# Substitutions in a minibinder against a Mycobacteroides ESX-1 secretion-associated protein

The binder covers a largely helical surface of an ESX-1 secretion-associated protein from Mycobacteroides, where methionine, leucine and alanine form a nonpolar face with polar side chains at its margins. All structures and outcomes here are computed predictions, not measurements, and real binding may differ.

Target sequence: MAPPEVPREPHKFDYNSLPEADRKRLEAQARTTLHMEPEAGQTMAKLMLDAEHQIDQAIEKARSCDVHEGFNPQLSTGNDVTQHYGRETKLALAELTAAKAGCAHMADQFLAMEYAYLNTEANNSTKFDKWKGQDGQDSTWIEV

Starting binder, 66 residues: MSREAVEFLKRLPEEFKELAKSKDSLRMFRMFAKQFLQQFRDEGLDVDAAEKIFDEADAEMEKRLQ

Predicted complex (target, then binder):
């Protein structure tokens, strides 16, 4: 079962649309953080989204370097070599695809954890009563 | 682990260091590494190679953060 999906765009996150089990898991993760700087989760989510883009580029590069382009057909055992390069390309694609999935999951988790943390802070902190409620002064993730 | 994957994974910690320079960012990197390694494990990929890369990056970030 894949982890719960959260929006990858910080301005479209809707925490209350998550199933209750997923919200509880995210809140447990948020409680292990002693203190979070404001917007740290958004910053890390943006890093993960950028990493996904770079992985997509690496995937395209790996596909364009498939054996048929980089192999000299004049070799006497070209079939065995071609099959070997084909397996290495498939391994690279599998590893890059898993890396992309990991980055995508962490982008969602960083956004959800920051929102869970902010909800916990707003409910329990008297010194942060206006951090979330500044009437949508366009902090990047108050947009709905 | 393939060369393409190694090259990508070695660049990622540099981005973490540039964007977040606190113990919070190190904690977030460790959360990322744990999820990433689980993804590799679920797919039957080379978890040990990925873990080595993340352990080296973790040590570098910890040294830089004191």
């Amino acid at each position: 079962m894949a982890p719960p999906e959260v929006p990858r765009e910080p301005h479209k996150f809707d925490y209350n649309s998550l199933p209750e089990a997923d919200r509880k898991r995210l809140e447990a993760q948020a409680r292990t953080t002693l203190h979070m700087e404001p917007e740290a989760g958004q910053t890390m989510a943006k890093l993960m989204l950028d990493a996904e883009h770079q992985i997509d580029q690496a995937i395209e590069k790996a596909r364009s370097c498939d054996v048929h382009e980089g192999f000299n057909p004049q070799l006497s055992t070209g079939n065995d070599v071609t099959q070997h390069y084909g397996r290495e390309t498939k391994l690279a694609l599998a590893e890059l695809t898993a890396a992309k999935a990991g980055c995508a999951h962490m982008a969602d988790q960083f956004l959800a954890m920051e929102y869970a943390y902010l909800n916990t802070e707003a409910n329990n902190s008297t010194k942060f009563d206006k951090w979330k409620g500044q009437d949508g002064q366009d902090s990047t993730w108050i947009e709905v | 682990m393939s060369r393409e994957a190694v090259e990508f994974l070695k660049r990622l910690p540099e981005e973490f260091k540039e964007l977040a320079k606190s113990k919070d960012s190190l904690r977030m990197f460790r959360m990322f590494a744990k999820q990433f390694l689980q993804q590799f494990r679920d797919e039957g990929l080379d978890v040990d190679a990925a873990e080595k890369i993340f352990d080296e990056a973790d040590a570098e970030m910890e040294k830089r953060l004191q």

Initially, the binder's first helix lies against target Met44, Leu47 and Met48, while its second reaches from target Phe110 past Met106 to Ala98. The binder's N-terminus and Leu45 meet target Glu95. Each trial alters the incumbent, the best binder so far, and is judged against it.

## 1. E15K/D24S/S25E

Together, E15K/D24S/S25E are predicted to destabilize the complex and are discarded. Binder Glu15 rests against target Leu47, while binder Asp24 and Ser25 only graze the target around His35 and Met44, respectively. The variant cannot be placed reliably, and no single substitution can be blamed.

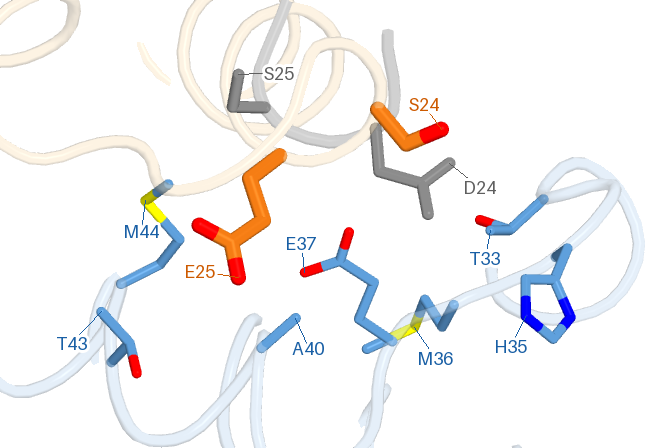
D24S and S25E, laid onto the earlier pose near target His35, Glu37 and Met44, with old side chains gray, new ones orange and target residues blue. Dashes in these pictures mark polar contacts in a single prediction; only those that persist from model to model count as bonds in the text.

## 2. E51K

E51K is predicted to stabilize the complex and joins the incumbent. Neither side chain at this third-helix position keeps contact with the target. A hydrogen bond appears between binder Arg11 and target Gln54, but any link to the charge reversal would be indirect.

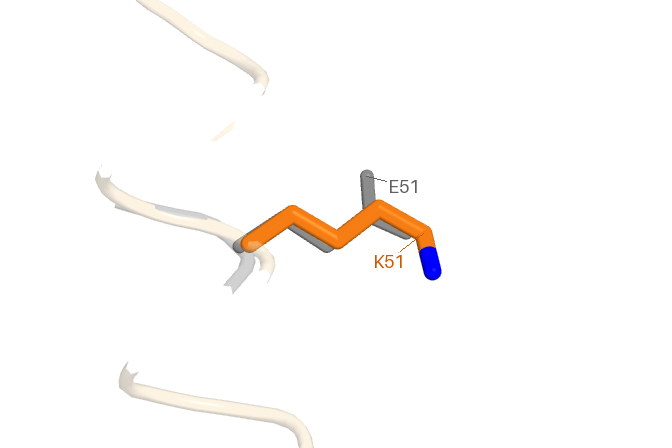
E51K, with no target residue near enough to be drawn.

## 3. M1N

M1N is predicted to destabilize the complex greatly, so methionine stays. In the incumbent it lies against target Glu95, whereas the variant has no dependable placement. The shorter, polar asparagine may cover the glutamate's nonpolar stem poorly.

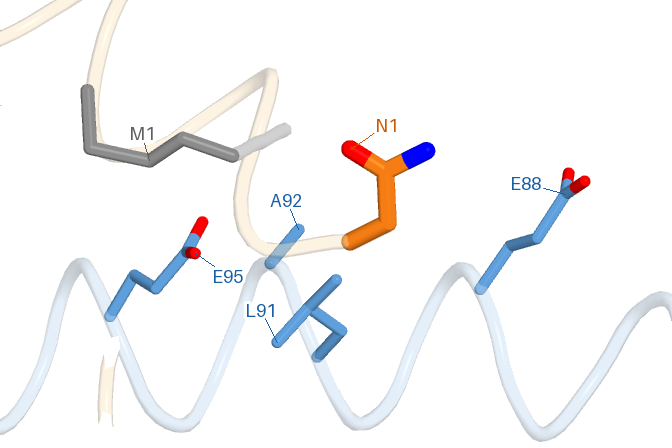
M1N, laid onto the earlier pose beside target Leu91, Ala92 and Glu95.

## 4. L12H

With L12H, a large destabilization is predicted, and leucine is retained. This first-helix residue only brushes target Leu47, Met48, Ala51 and Cys103. The variant's pose is uncertain, but a polar imidazole would plausibly lack hydrogen-bond partners in such nonpolar surroundings.

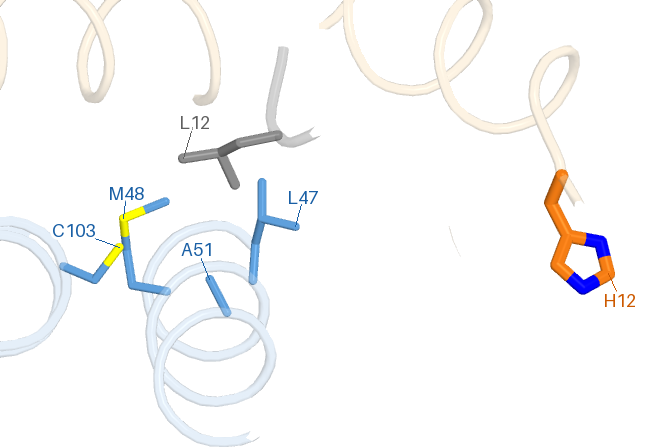
L12H, superposed on the earlier pose among target Leu47, Met48, Ala51 and Cys103.

## 5. M28I

M28I is predicted to destabilize the complex severely and is rejected. From the second helix, binder Met28 contacts target Ala40, Met44 and Phe110; the variant yields no trustworthy arrangement. Since isoleucine is also hydrophobic, methionine's reach and unbranched flexibility probably matter here.

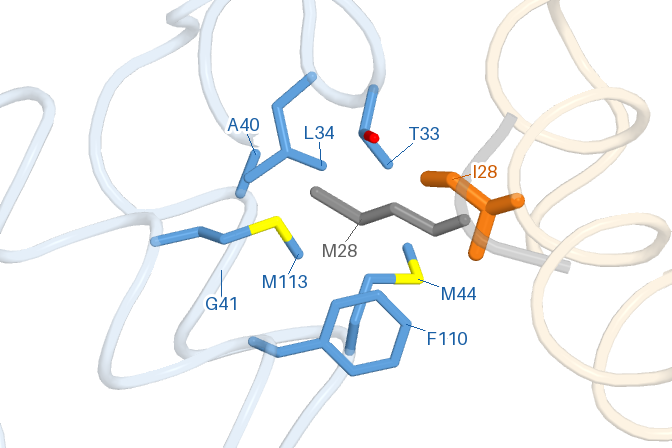
M28I beside target Ala40, Met44 and Phe110.

## 6. F16Q

For F16Q, the prediction is a much less stable complex, and the incumbent stands. Binder Phe16, in the first helix, covers target Met44, Leu47 and Met48. Glutamine's contacts cannot be assigned, but an amide is likely a poor replacement for a broad ring on this hydrophobic patch.

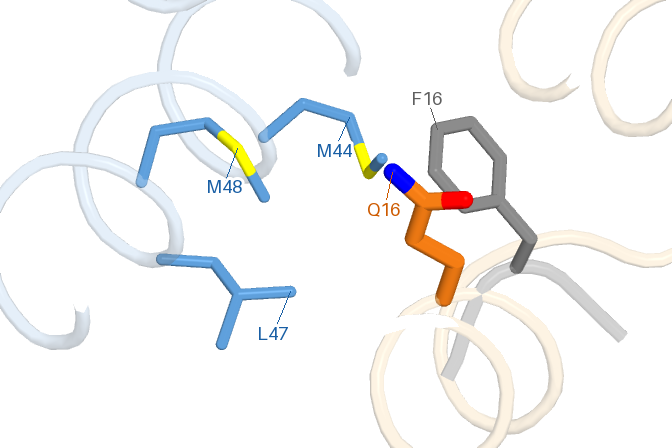
F16Q with target Met44, Leu47 and Met48.

## 7. D24E/Q35R/L45M

The combination D24E/Q35R/L45M is predicted to destabilize the complex and is dropped. In the incumbent, Asp24 hydrogen-bonds to the backbone of target Met36 and Glu37, Gln35 meets target His105 and Met106, and Leu45 meets target Ala94 and Glu95. Longer side chains might crowd these sites, but the pose is uncertain and their effects cannot be separated.

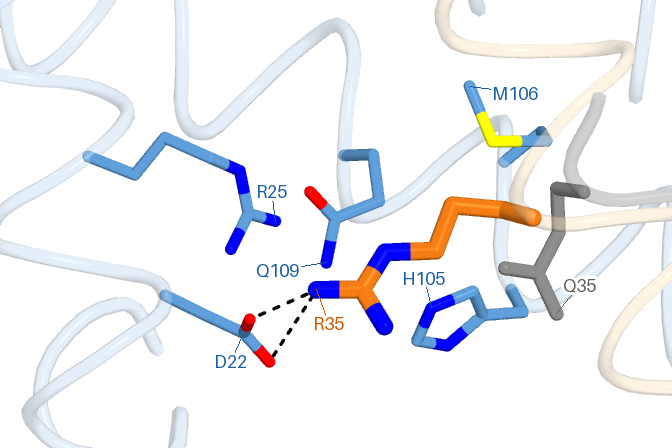
Q35R near target His105, Met106 and Gln109.

## 8. F36P

F36P is predicted to destabilize the complex and is not kept. Binder Phe36 touches target Ala99, while the variant's placement is unresolved. Proline removes both the aromatic ring and a backbone hydrogen-bond donor, and may distort the second helix.

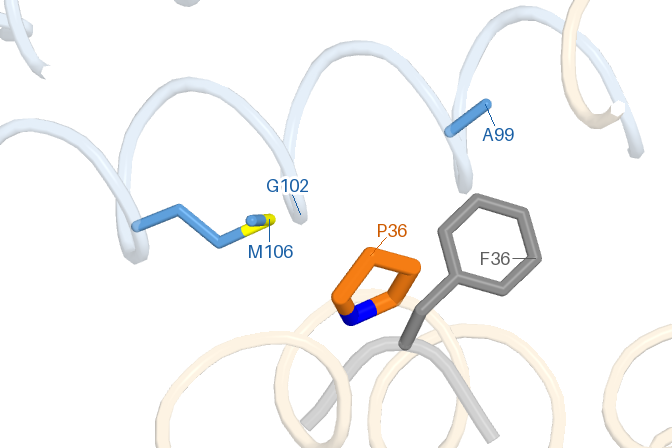
F36P beside target Ala99, Gly102 and Met106.

## 9. L19V

L19V leaves predicted stability essentially unchanged, so leucine remains. From the first helix it contacts target Thr43, Met44 and Leu47, and the shorter valine loses only Leu47. That contact appears dispensable at this position.

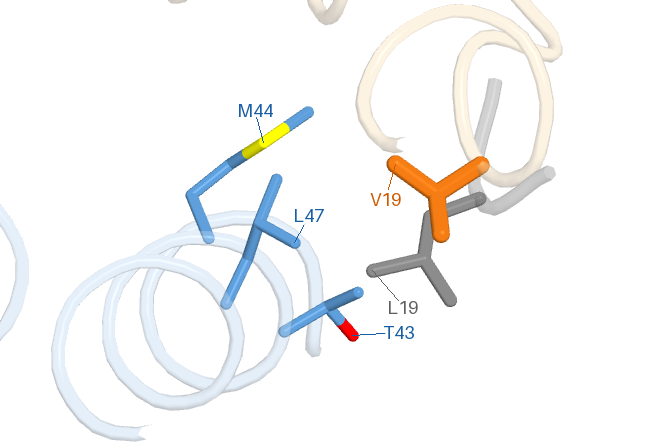
L19V with target Thr43, Met44 and Leu47.

## 10. S25K

S25K is predicted neither to stabilize nor to destabilize the complex appreciably, and is not adopted. Where serine in the second helix scarcely reaches target Met44, lysine lies against it and forms a salt bridge with target Glu37. The cost of desolvating and ordering the lysine may cancel these gains.

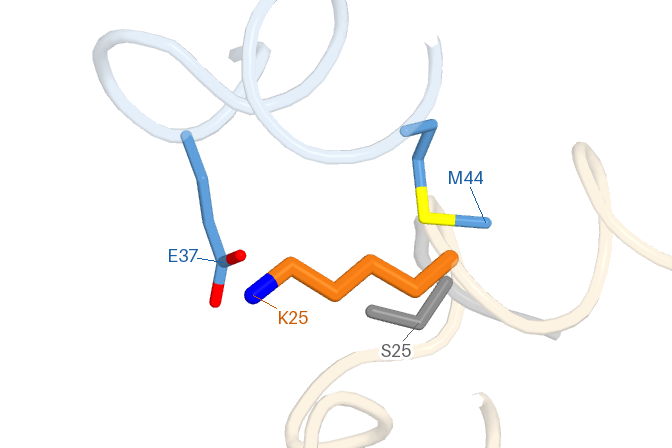
S25K with target Glu37 and Met44.

## 11. E15P/L19Y/F32M

E15P/L19Y/F32M is predicted to stabilize the complex, and all three substitutions are carried forward. Binder Pro15 retains contact with target Leu47, while binder Tyr19 keeps target Thr43 and Met44 and exchanges Leu47 for Ala40. In the second helix, Met32 keeps target Met48 and Met106 but loses Cys103.

Elsewhere, binder Phe36 gains target Gly102 and Cys103, binder Phe16 leaves target Leu47, and binder Arg11 loses its hydrogen bond to target Gln54. The nonpolar face may fit better after this repacking, though no substitution can be credited alone.

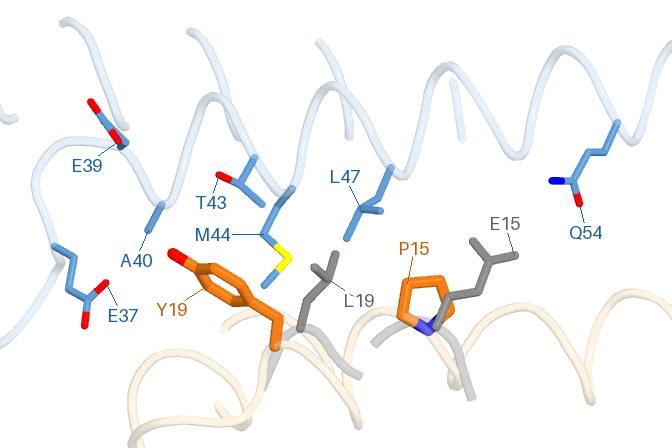
L19Y and E15P near target Ala40, Thr43, Met44 and Leu47.

## 12. L45V

Destabilization is predicted for L45V, and leucine is kept. From its loop, leucine reaches target Ala94 and Glu95, but valine reaches only Glu95. New contacts elsewhere, including binder Phe40 with target Ala99, apparently do not compensate for the shorter side chain.

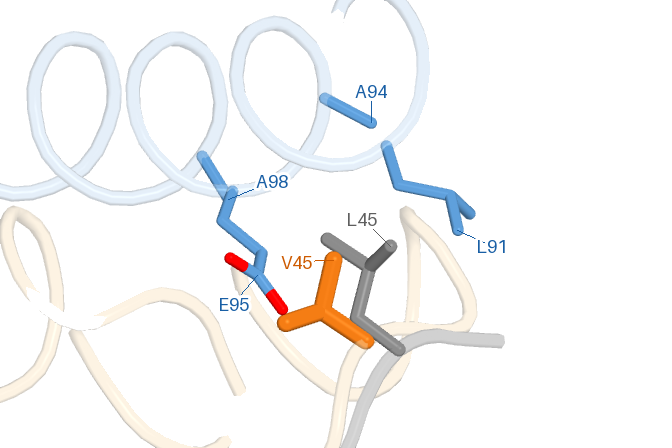
L45V beside target Ala94 and Glu95.

## 13. F40K

F40K is predicted to destabilize the complex strongly, leaving the incumbent unchanged. Binder Phe40, in the second helix, lies on target Glu95 and Ala98, and the variant has no reliable pose. Although lysine could in principle pair with the glutamate, the ring's nonpolar surface seems more valuable.

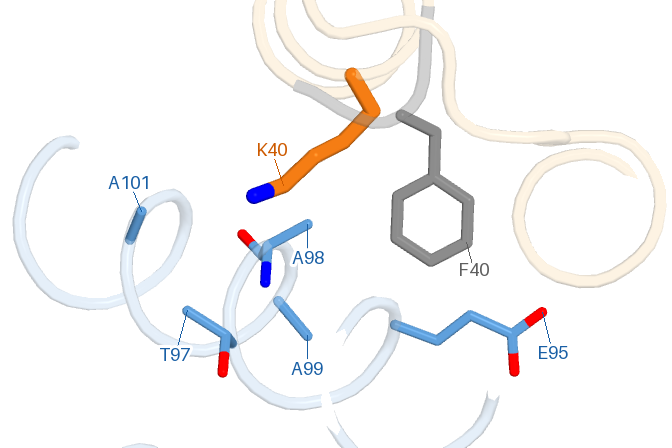
F40K, laid onto the earlier pose near target Glu95, Ala98 and Ala99.

## 14. Q35E

Q35E makes little difference to predicted stability and is set aside. Glutamate preserves this second-helix position's packing against target His105 and Met106 but loses the hydrogen bond to His105. That bond may contribute little, or the new charge may offset its loss.

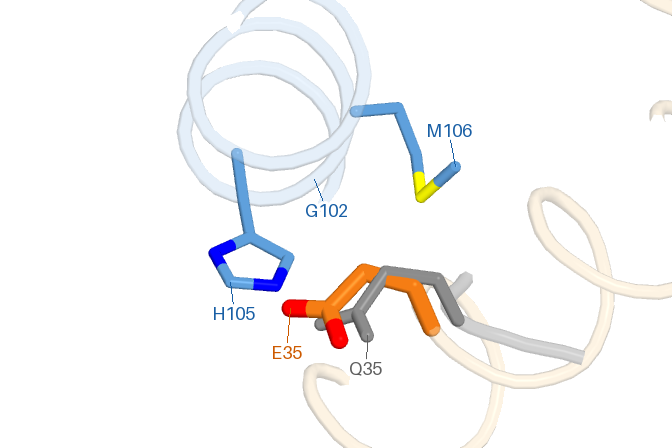
Q35E with target Gly102, His105 and Met106.

## 15. F36I

F36I is predicted to stabilize the complex and enters the incumbent. Phenylalanine contacts target Ala99, Gly102 and Cys103, whereas isoleucine touches only Gly102. However, binder Leu12, Asp24 and Gln35 gain packing against target Cys103, Met36 and Gly102, respectively. A smaller hydrophobic residue that, unlike proline, preserves helical hydrogen bonding may let the binder settle closer.

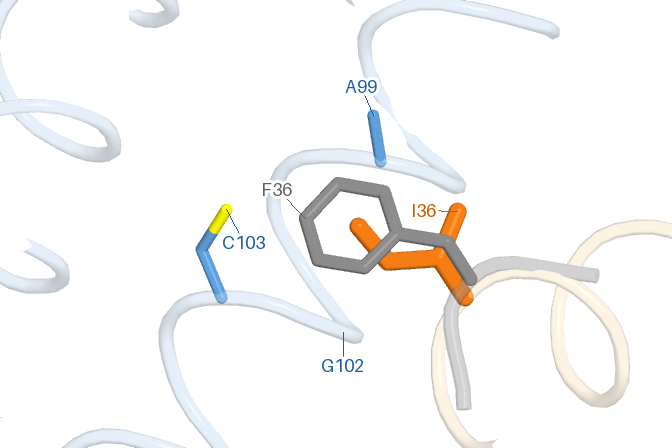
F36I beside target Ala99, Gly102 and Cys103.

## 16. D24S

On its own, D24S is predicted to stabilize the complex and is kept. Aspartate touches target His35 and Met36 and hydrogen-bonds to the Met36 backbone; serine instead bonds to the backbone of target Thr33. Binder Met28 gains target Thr33 and Leu34, perhaps because serine allows a closer approach. The loss in trial 1, which included D24S, may therefore reflect the accompanying substitutions or the different background.

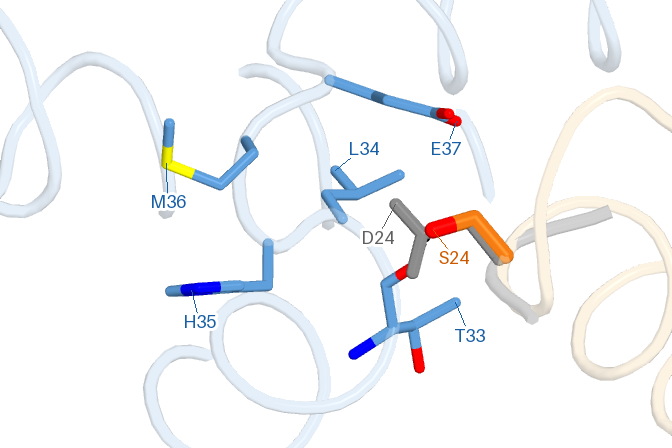
D24S beside target Thr33, Leu34, His35 and Met36.

## The final design and the target's preferences

The best design carries E15P/L19Y/D24S/F32M/F36I/E51K. Its interface is confidently modelled, and its complex is predicted to be far more stable than the starting one.

Final binder: MSREAVEFLKRLPEPFKEYAKSKSSLRMFRMMAKQILQQFRDEGLDVDAAKKIFDEADAEMEKRLQ

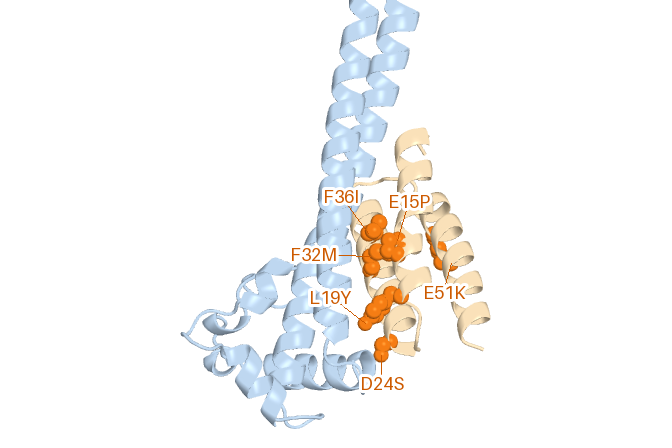
The whole final complex, with the target pale blue, the binder pale orange and side chains that differ from the start as orange spheres.

The predictions favor a hydrophobic center, with binder Leu12 near target Cys103, an aromatic Phe16 on target Met44 and Met48, and a flexible Met28 reaching target Ala40 and Phe110. Around target Glu95, they favor nonpolar packing from binder Met1, Phe40 and Leu45. Smaller residues suit binder positions 36 and 24, with isoleucine facing target Gly102 and serine bonding to the target backbone. Binder Pro15, Tyr19 and Met32 are supported only as a group, and Lys51 is favored without steady target contact.

Binder positions 19, 25 and 35 tolerate some variation, and an added salt bridge need not improve predicted binding. The predictions argue against polar replacements at binder positions 1, 12, 16 and 40, β-branched side chains at 28 and 45, and proline at 36.